The target is the YebG protein.

Target sequence: MAVEVVYRSSRDPEQLFMDKAEADRHDKMLELAENLAQVLQQAVPSLNEEQLEELGIYMARHREIFARAFKNQPDALTELGTDKPQ

Starting minibinder sequence: SPKTVTVPLPHGYSIVLRLSKDEKNLIAELRDPKGKVLQTVTVPFEGDVLIGEPSFEPPKDDPAFRDSPNISWVPRMKRPEDAAELRRERQ

Modelled complex:
């Protein structure tokens, strides 16, 4: 009988990962999304909880693209338009 | 001797799986490097299907796991039929 260990973030109990690094990346993405939501709430107080969550998660999922854009490549953000239909 | 499966974890921790004596339950134990049982989870079968899954958090007071404080360990069978085969009684 062969048994394996899979990994899960407590922030998202519905998703299992075969790789601990992937679980860690997912957990850290969700932590970043929460912090982004807090910053966005300060910047735009009229955003409701659903909007803050959606924006935070969207930005955190694409954090590597945003990091390039913030650092020195503003046009990196145009890559987001090719990943999602309008 | 009873059939057990030991799944090694980082830093000398382990998860030990066995069936209860009546084979109606899966018993999962998280053990520290000295073999002390830290947590026990019992998951019942309904027919050949486990109802639920064991899940263990790494010890928060061990500095080796501080980088991943929200990641839990979930032991599971590599093949779904292995749980059902283990569960079946041979009369």
């Amino acid at each position: 009988m062969a048994v394996e260990v899979v990994y899960r973030s407590s922030r998202d109990p519905e998703q299992l990962f075969m790789d601990k690094a992937e679980a860690d990346r997912h957990d850290k993405m969700l932590e970043l999304a929460e912090n982004l939501a807090q910053v966005l709430q300060q910047a735009v107080p009229s955003l409701n909880e659903e909007q803050l969550e959606e924006l935070g998660i969207y930005m955190a999922r694409h954090r590597e693209i945003f990091a390039r854009a913030f650092k020195n490549q503003p046009d990196a953000l145009t890559e987001l338009g090719t990943d999602k239909p309008q | 001797s009873p059939k057990t499966v030991t799944v090694p974890l980082p830093h000398g921790y382990s998860i030990v799986l066995r069936l209860s004596k009546d084979e109606k339950n899966l018993i999962a134990e998280l053990r520290d490097p000295k073999g002390k049982v830290l947590q026990t989870v019992t998951v019942p079968f309904e027919g050949d299907v486990l109802i639920g899954e064991p899940s263990f958090e790494p010890p928060k007071d061990d500095p080796a796991f501080r980088d991943s404080p929200n990641i839990s360990w979930v032991p599971r069978m590599k093949r779904p039929e292995d749980a059902a085969e283990l569960r079946r009684e041979r009369q």

All structures and binding outcomes here were computed, not measured.

## Design 1: Ser68

Binder serine 68, a loop residue hydrogen-bonded to the target's helical Lys20 and Asp24, was mutated to lysine. The predicted interaction with the target suffered greatly. No reliable pose emerged, but lysine probably broke those bonds and brought like charges together. The starting design remained the incumbent.

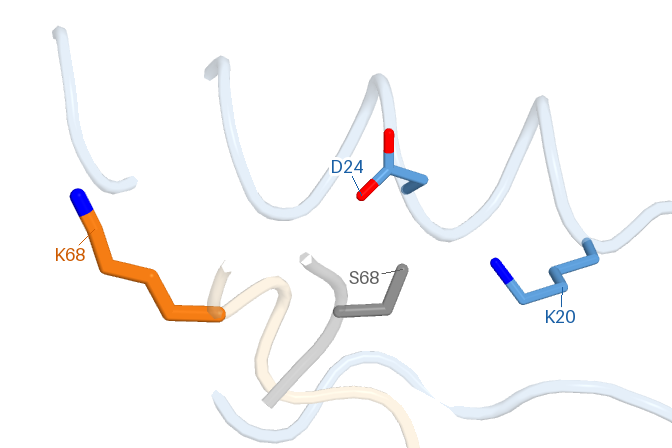
Serine 68 to lysine near target Lys20 and Asp24, with the old side chain gray, the new orange and target residues blue. In every panel, a dashed line is a polar contact in that particular model; only those that persist from model to model count as bonds in the text.

## Design 2: Asn70

Asparagine 70, which hydrogen-bonded to target Ser10 through backbone and side chain and rested against target Asp27, became glycine. With this mutation, the binder was predicted to bind less tightly. Its placement was uncertain; glycine may have loosened the loop while removing the side-chain contacts.

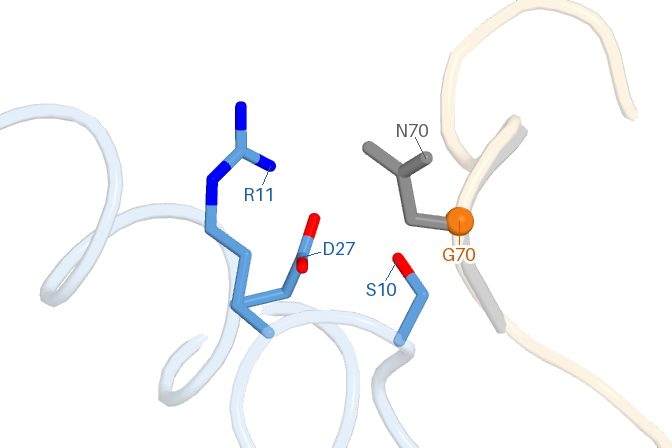
Asparagine 70 to glycine, with target Ser10, Arg11 and Asp27.

## Design 3: Asn70 again

The same asparagine became glutamine. For this variant, the interface was expected to bind worse. There was no dependable pose, but since glutamine keeps the amide and adds a carbon, reach probably mattered.

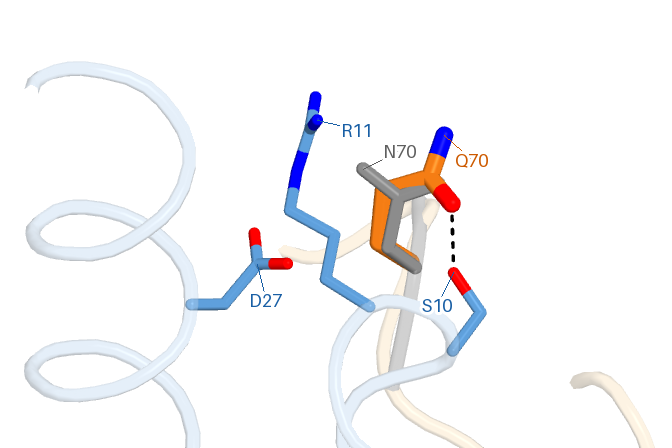
Asparagine 70 to glutamine, with target Ser10, Arg11 and Asp27.

## Design 4: Asn70 and Ile71

Asparagine 70 to glutamine was combined with isoleucine 71 to aspartate. The isoleucine had nestled among target Tyr7, Ser9, Ala23, Asp24 and Asp27. In this variant, the binder's predicted hold was far weaker, with no trustworthy pose. The loss exceeded that from glutamine alone, suggesting that aspartate was poorly tolerated beside two target acids.

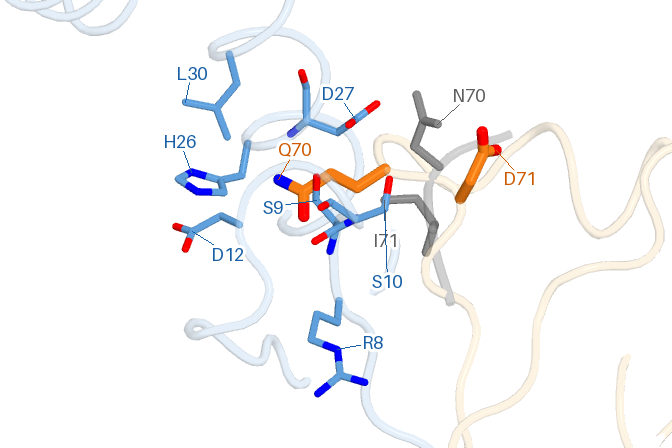
Isoleucine 71 to aspartate and asparagine 70 to glutamine, overlaid on the earlier pose, with target residues including Ser9, Ser10 and Asp27.

## Design 5: Asn70 and Lys78

Asparagine 70 to glycine was paired with lysine 78 to alanine. The lysine had shared a backbone hydrogen bond with target Ala2 and lain against target Ala2 and Glu4. Together, the mutations sharply weakened predicted binding, and the pose was unresolved. Glycine alone had cost less, so the lysine's packing probably contributed.

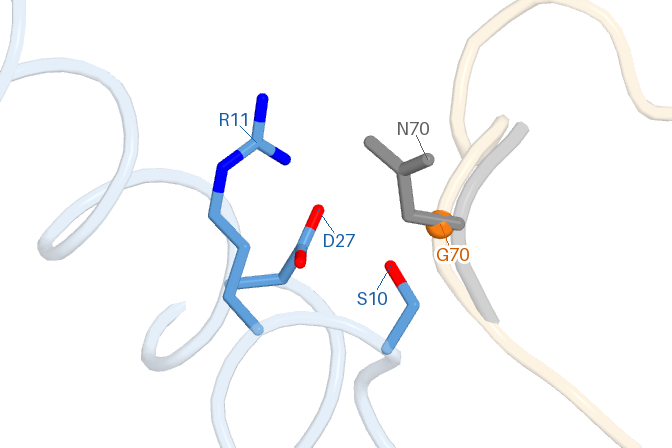
Asparagine 70 to glycine in the double mutant, with target Ser10, Arg11 and Asp27.

## Design 6: Glu53

Glutamate 53, a loop residue salt-bridged to target Arg8, became glycine. The computed interaction with the target suffered badly. Without a reliable pose, loss of the charge pair could not be distinguished from a destabilized loop.

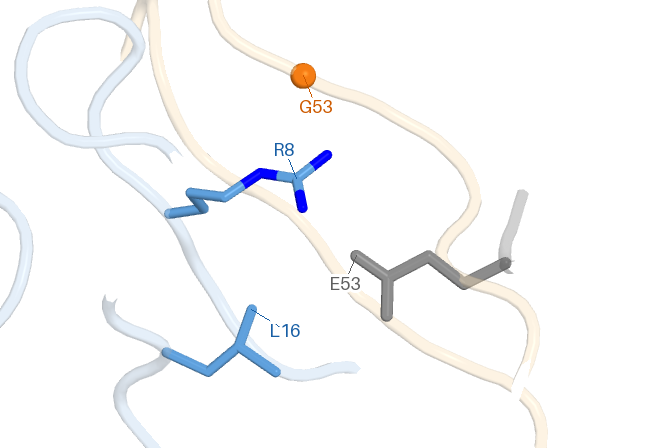
Glutamate 53 to glycine, overlaid on the earlier pose, with target Arg8 and Leu16.

## Design 7: Glu53 and Ile71

Glutamate 53 to leucine replaced target Arg8's partner, while isoleucine 71 to lysine changed the residue lodged between the target's strand and helix. With both, the binder was predicted to bind far less tightly. It could not be placed with confidence, and either mutation might have been responsible.

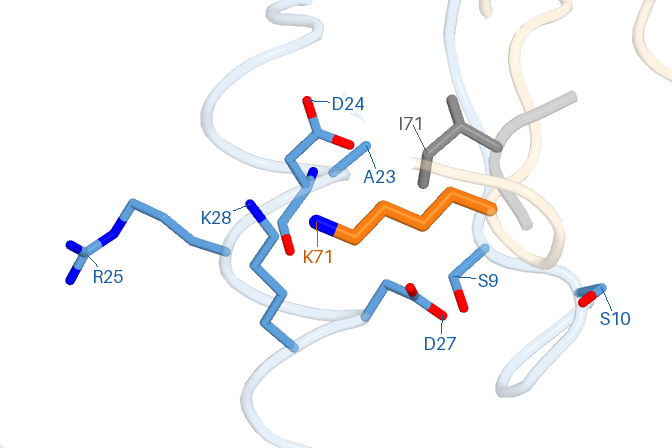
Isoleucine 71 to lysine, overlaid on the earlier pose, with target residues including Ser9, Ala23, Asp24 and Asp27.

## Design 8: Val7

Valine 7, on the binder's first strand against target Val3 and Val5, became glycine. The modelled interface bound worse. Glycine made no lasting target contact, and binder Asn70 lost its side-chain bond to target Ser10. The mutation likely left a gap in a hydrophobic patch.

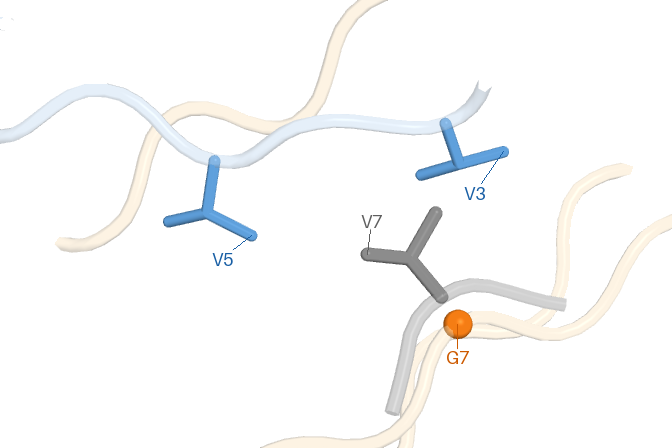
Valine 7 to glycine, with target Val3 and Val5.

## Design 9: Arg76

Arginine 76, a strand residue joined to target Glu4 by a backbone hydrogen bond and a salt bridge, became tyrosine. The binder's predicted hold was about unchanged. Tyrosine kept the backbone bond and leaned on target Val6, while binder Val74 reached target Leu16. This packing may have offset losing the salt bridge and binder Asn70's side-chain bond to target Ser10. Arginine stayed.

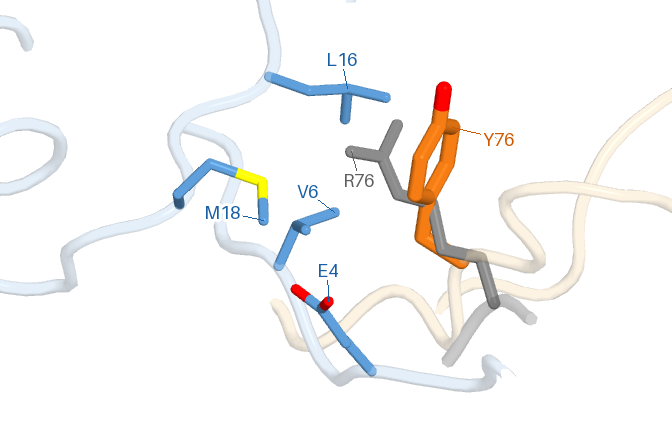
Arginine 76 to tyrosine, with target Glu4, Val6, Leu16 and Met18.

## Design 10: Asp67

Aspartate 67, a loop residue grazing target Lys28, became glutamate. The mutation had essentially no effect on predicted binding and was not kept. Its backbone hydrogen-bonded to target Lys28 and binder Asp82 met target Ala2, but binder Met77 and Leu86 left target Met1, perhaps an even trade.

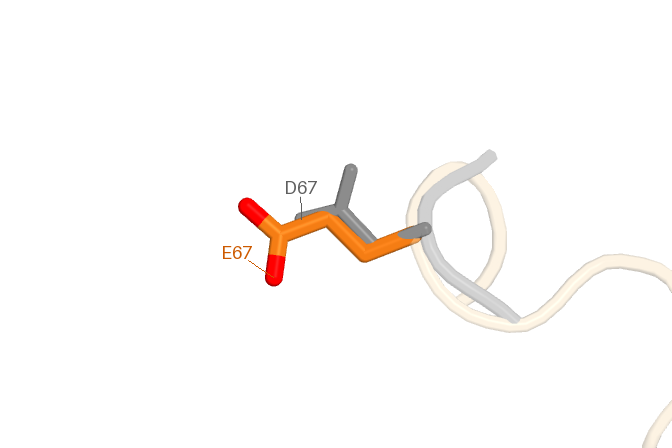
Aspartate 67 to glutamate, with no target residue close enough to draw.

## Design 11: Pro75

Proline 75, in light contact with target Val3, Glu4 and Val5, became valine. The predicted interaction with the target benefited, and this design became the incumbent. Valine touched the same residues just as lightly. Binder Arg76 gained packing against target Leu16, while binder Val5 left target Val3 and binder Glu53 lost its salt bridge to target Arg8.

These contacts did not readily explain the gain. Position 75 lay in the strand that paired with the target, and valine favors strand geometry whereas proline tends to distort it, so the benefit plausibly came through the backbone.

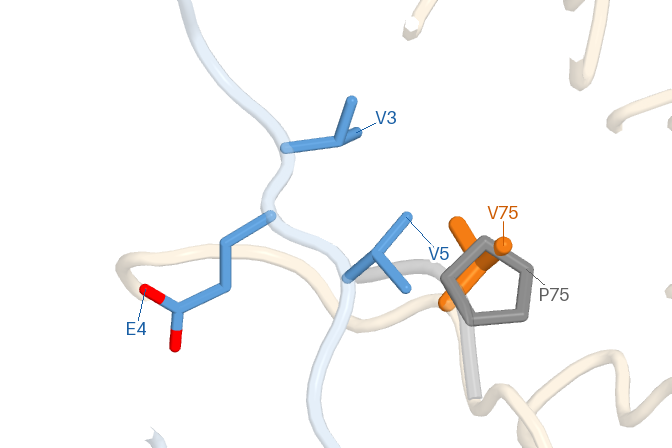
Proline 75 to valine, with target Val3, Glu4 and Val5.

## Design 12: Glu85

On the new incumbent, glutamate 85, a helix residue against target Ala2, became alanine. The binder was expected to bind about as tightly, and glutamate stayed. Alanine had no persistent target contact and binder Arg76 left target Leu16, suggesting that neither contact counted for much.

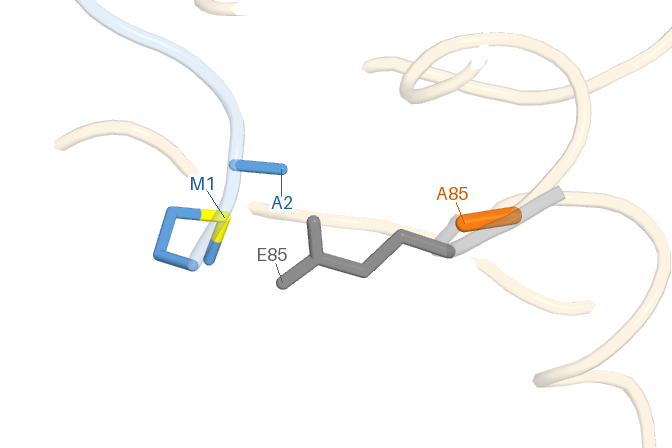
Glutamate 85 to alanine, with target Met1 and Ala2.

## Design 13: Asp67 again

Aspartate 67, still skimming target Lys28, became glutamate, now alongside binder Val75. The modelled interface bound much the same, so the incumbent stood. Glutamate also only brushed target Lys28, and binder Arg76 lost target Leu16. A longer acid apparently offered little at this edge.

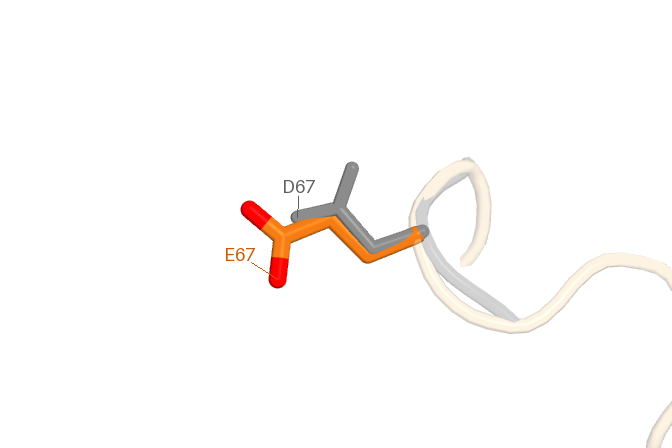
Aspartate 67 to glutamate, with no target residue near enough to show.

## Design 14: Glu89

Glutamate 89, a helix residue scarcely reaching target Met1 and Ala2, became isoleucine. The binder's computed hold was essentially unchanged, and the mutation was dropped. Isoleucine found no stable partner, and binder Val5 left target Met1. The position was probably too peripheral to matter.

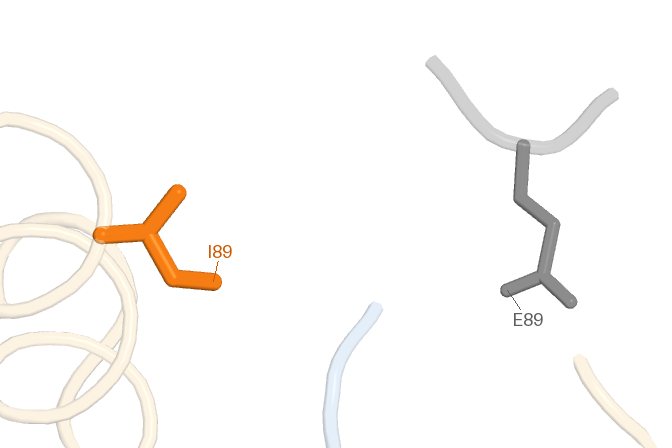
Glutamate 89 to isoleucine, with the old binder overlaid on the new pose and no target residue close enough to draw.

## Design 15: Trp73

Tryptophan 73, on the pairing strand against target Val5 and Tyr7, became asparagine. The mutation greatly weakened predicted binding. No convincing pose remained; a small polar side chain presumably could not replace the broad aromatic surface.

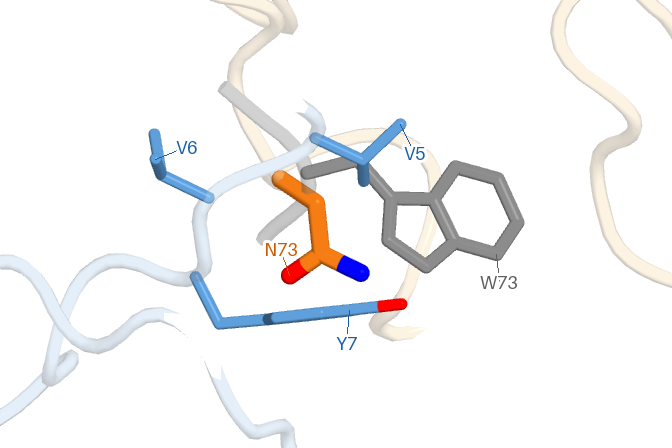
Tryptophan 73 to asparagine, with target Val5, Val6 and Tyr7.

## Design 16: Glu57 and Pro58

Glutamate 57 to proline and proline 58 to leucine altered a strand-to-loop junction where neither residue had consistently touched the target. The predicted interaction benefited, making this design the incumbent. Binder Pro57 stayed out of contact, but binder Leu58 and Phe65 now packed against target Lys20. Binder Ile15 met target Val5 and binder Trp73 hydrogen-bonded to target Tyr7, while binder Asn70 lost its side-chain bond to target Ser10. Covering the lysine's hydrocarbon stem or reshaping the loop may have helped, but neither mutation was tested alone.

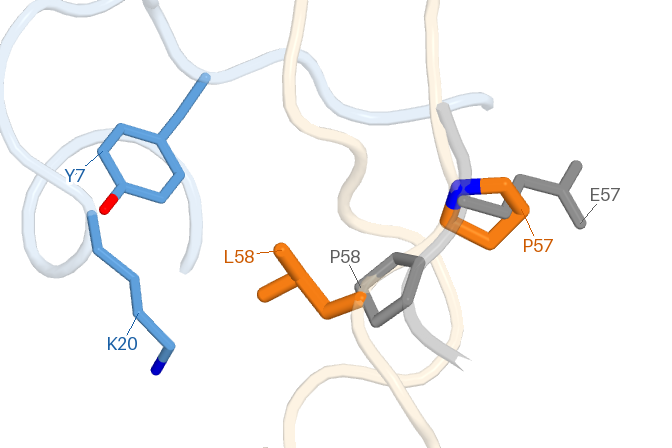
Proline 58 to leucine and glutamate 57 to proline, with target Tyr7 and Lys20.

## What the predictions favored

Design 16 was best overall, with far better predicted binding than the start. It carried proline 75 to valine, glutamate 57 to proline and proline 58 to leucine.

Final sequence: SPKTVTVPLPHGYSIVLRLSKDEKNLIAELRDPKGKVLQTVTVPFEGDVLIGEPSFPLPKDDPAFRDSPNISWVVRMKRPEDAAELRRERQ

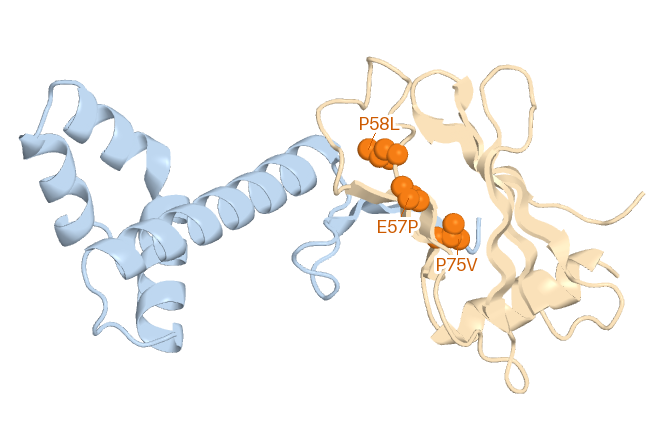
The final complex, with the target pale blue, the binder pale orange and side chains differing from the start as orange spheres.

The predictions favored a binder that paired along the target's strand, with backbone bonds from binder positions 70, 72, 74, 76 and 78 to target Ser10, Arg8, Val6, Glu4 and Ala2, and valine rather than proline at 75. Hydrophobic side chains flanked this pairing: binder Ile71 between the target's strand and helix, Trp73 over target Val5 and Tyr7, and Val7 against target Val5. Leucine at 58, together with proline at 57, extended the packing to target Lys20.

Among polar binder residues, the predictions favored keeping a small hydrogen-bonding serine at 68, asparagine at 70, probably lysine at 78, and glutamate at 53, although its salt bridge appeared dispensable. Positions 67, 76, 85 and 89 tolerated the replacements tried. The changes to avoid were lysine at 68, glycine at 7, 53 or 70, a longer amide at 70, a small polar residue at 73 and, judging from double mutants, a charge at 71.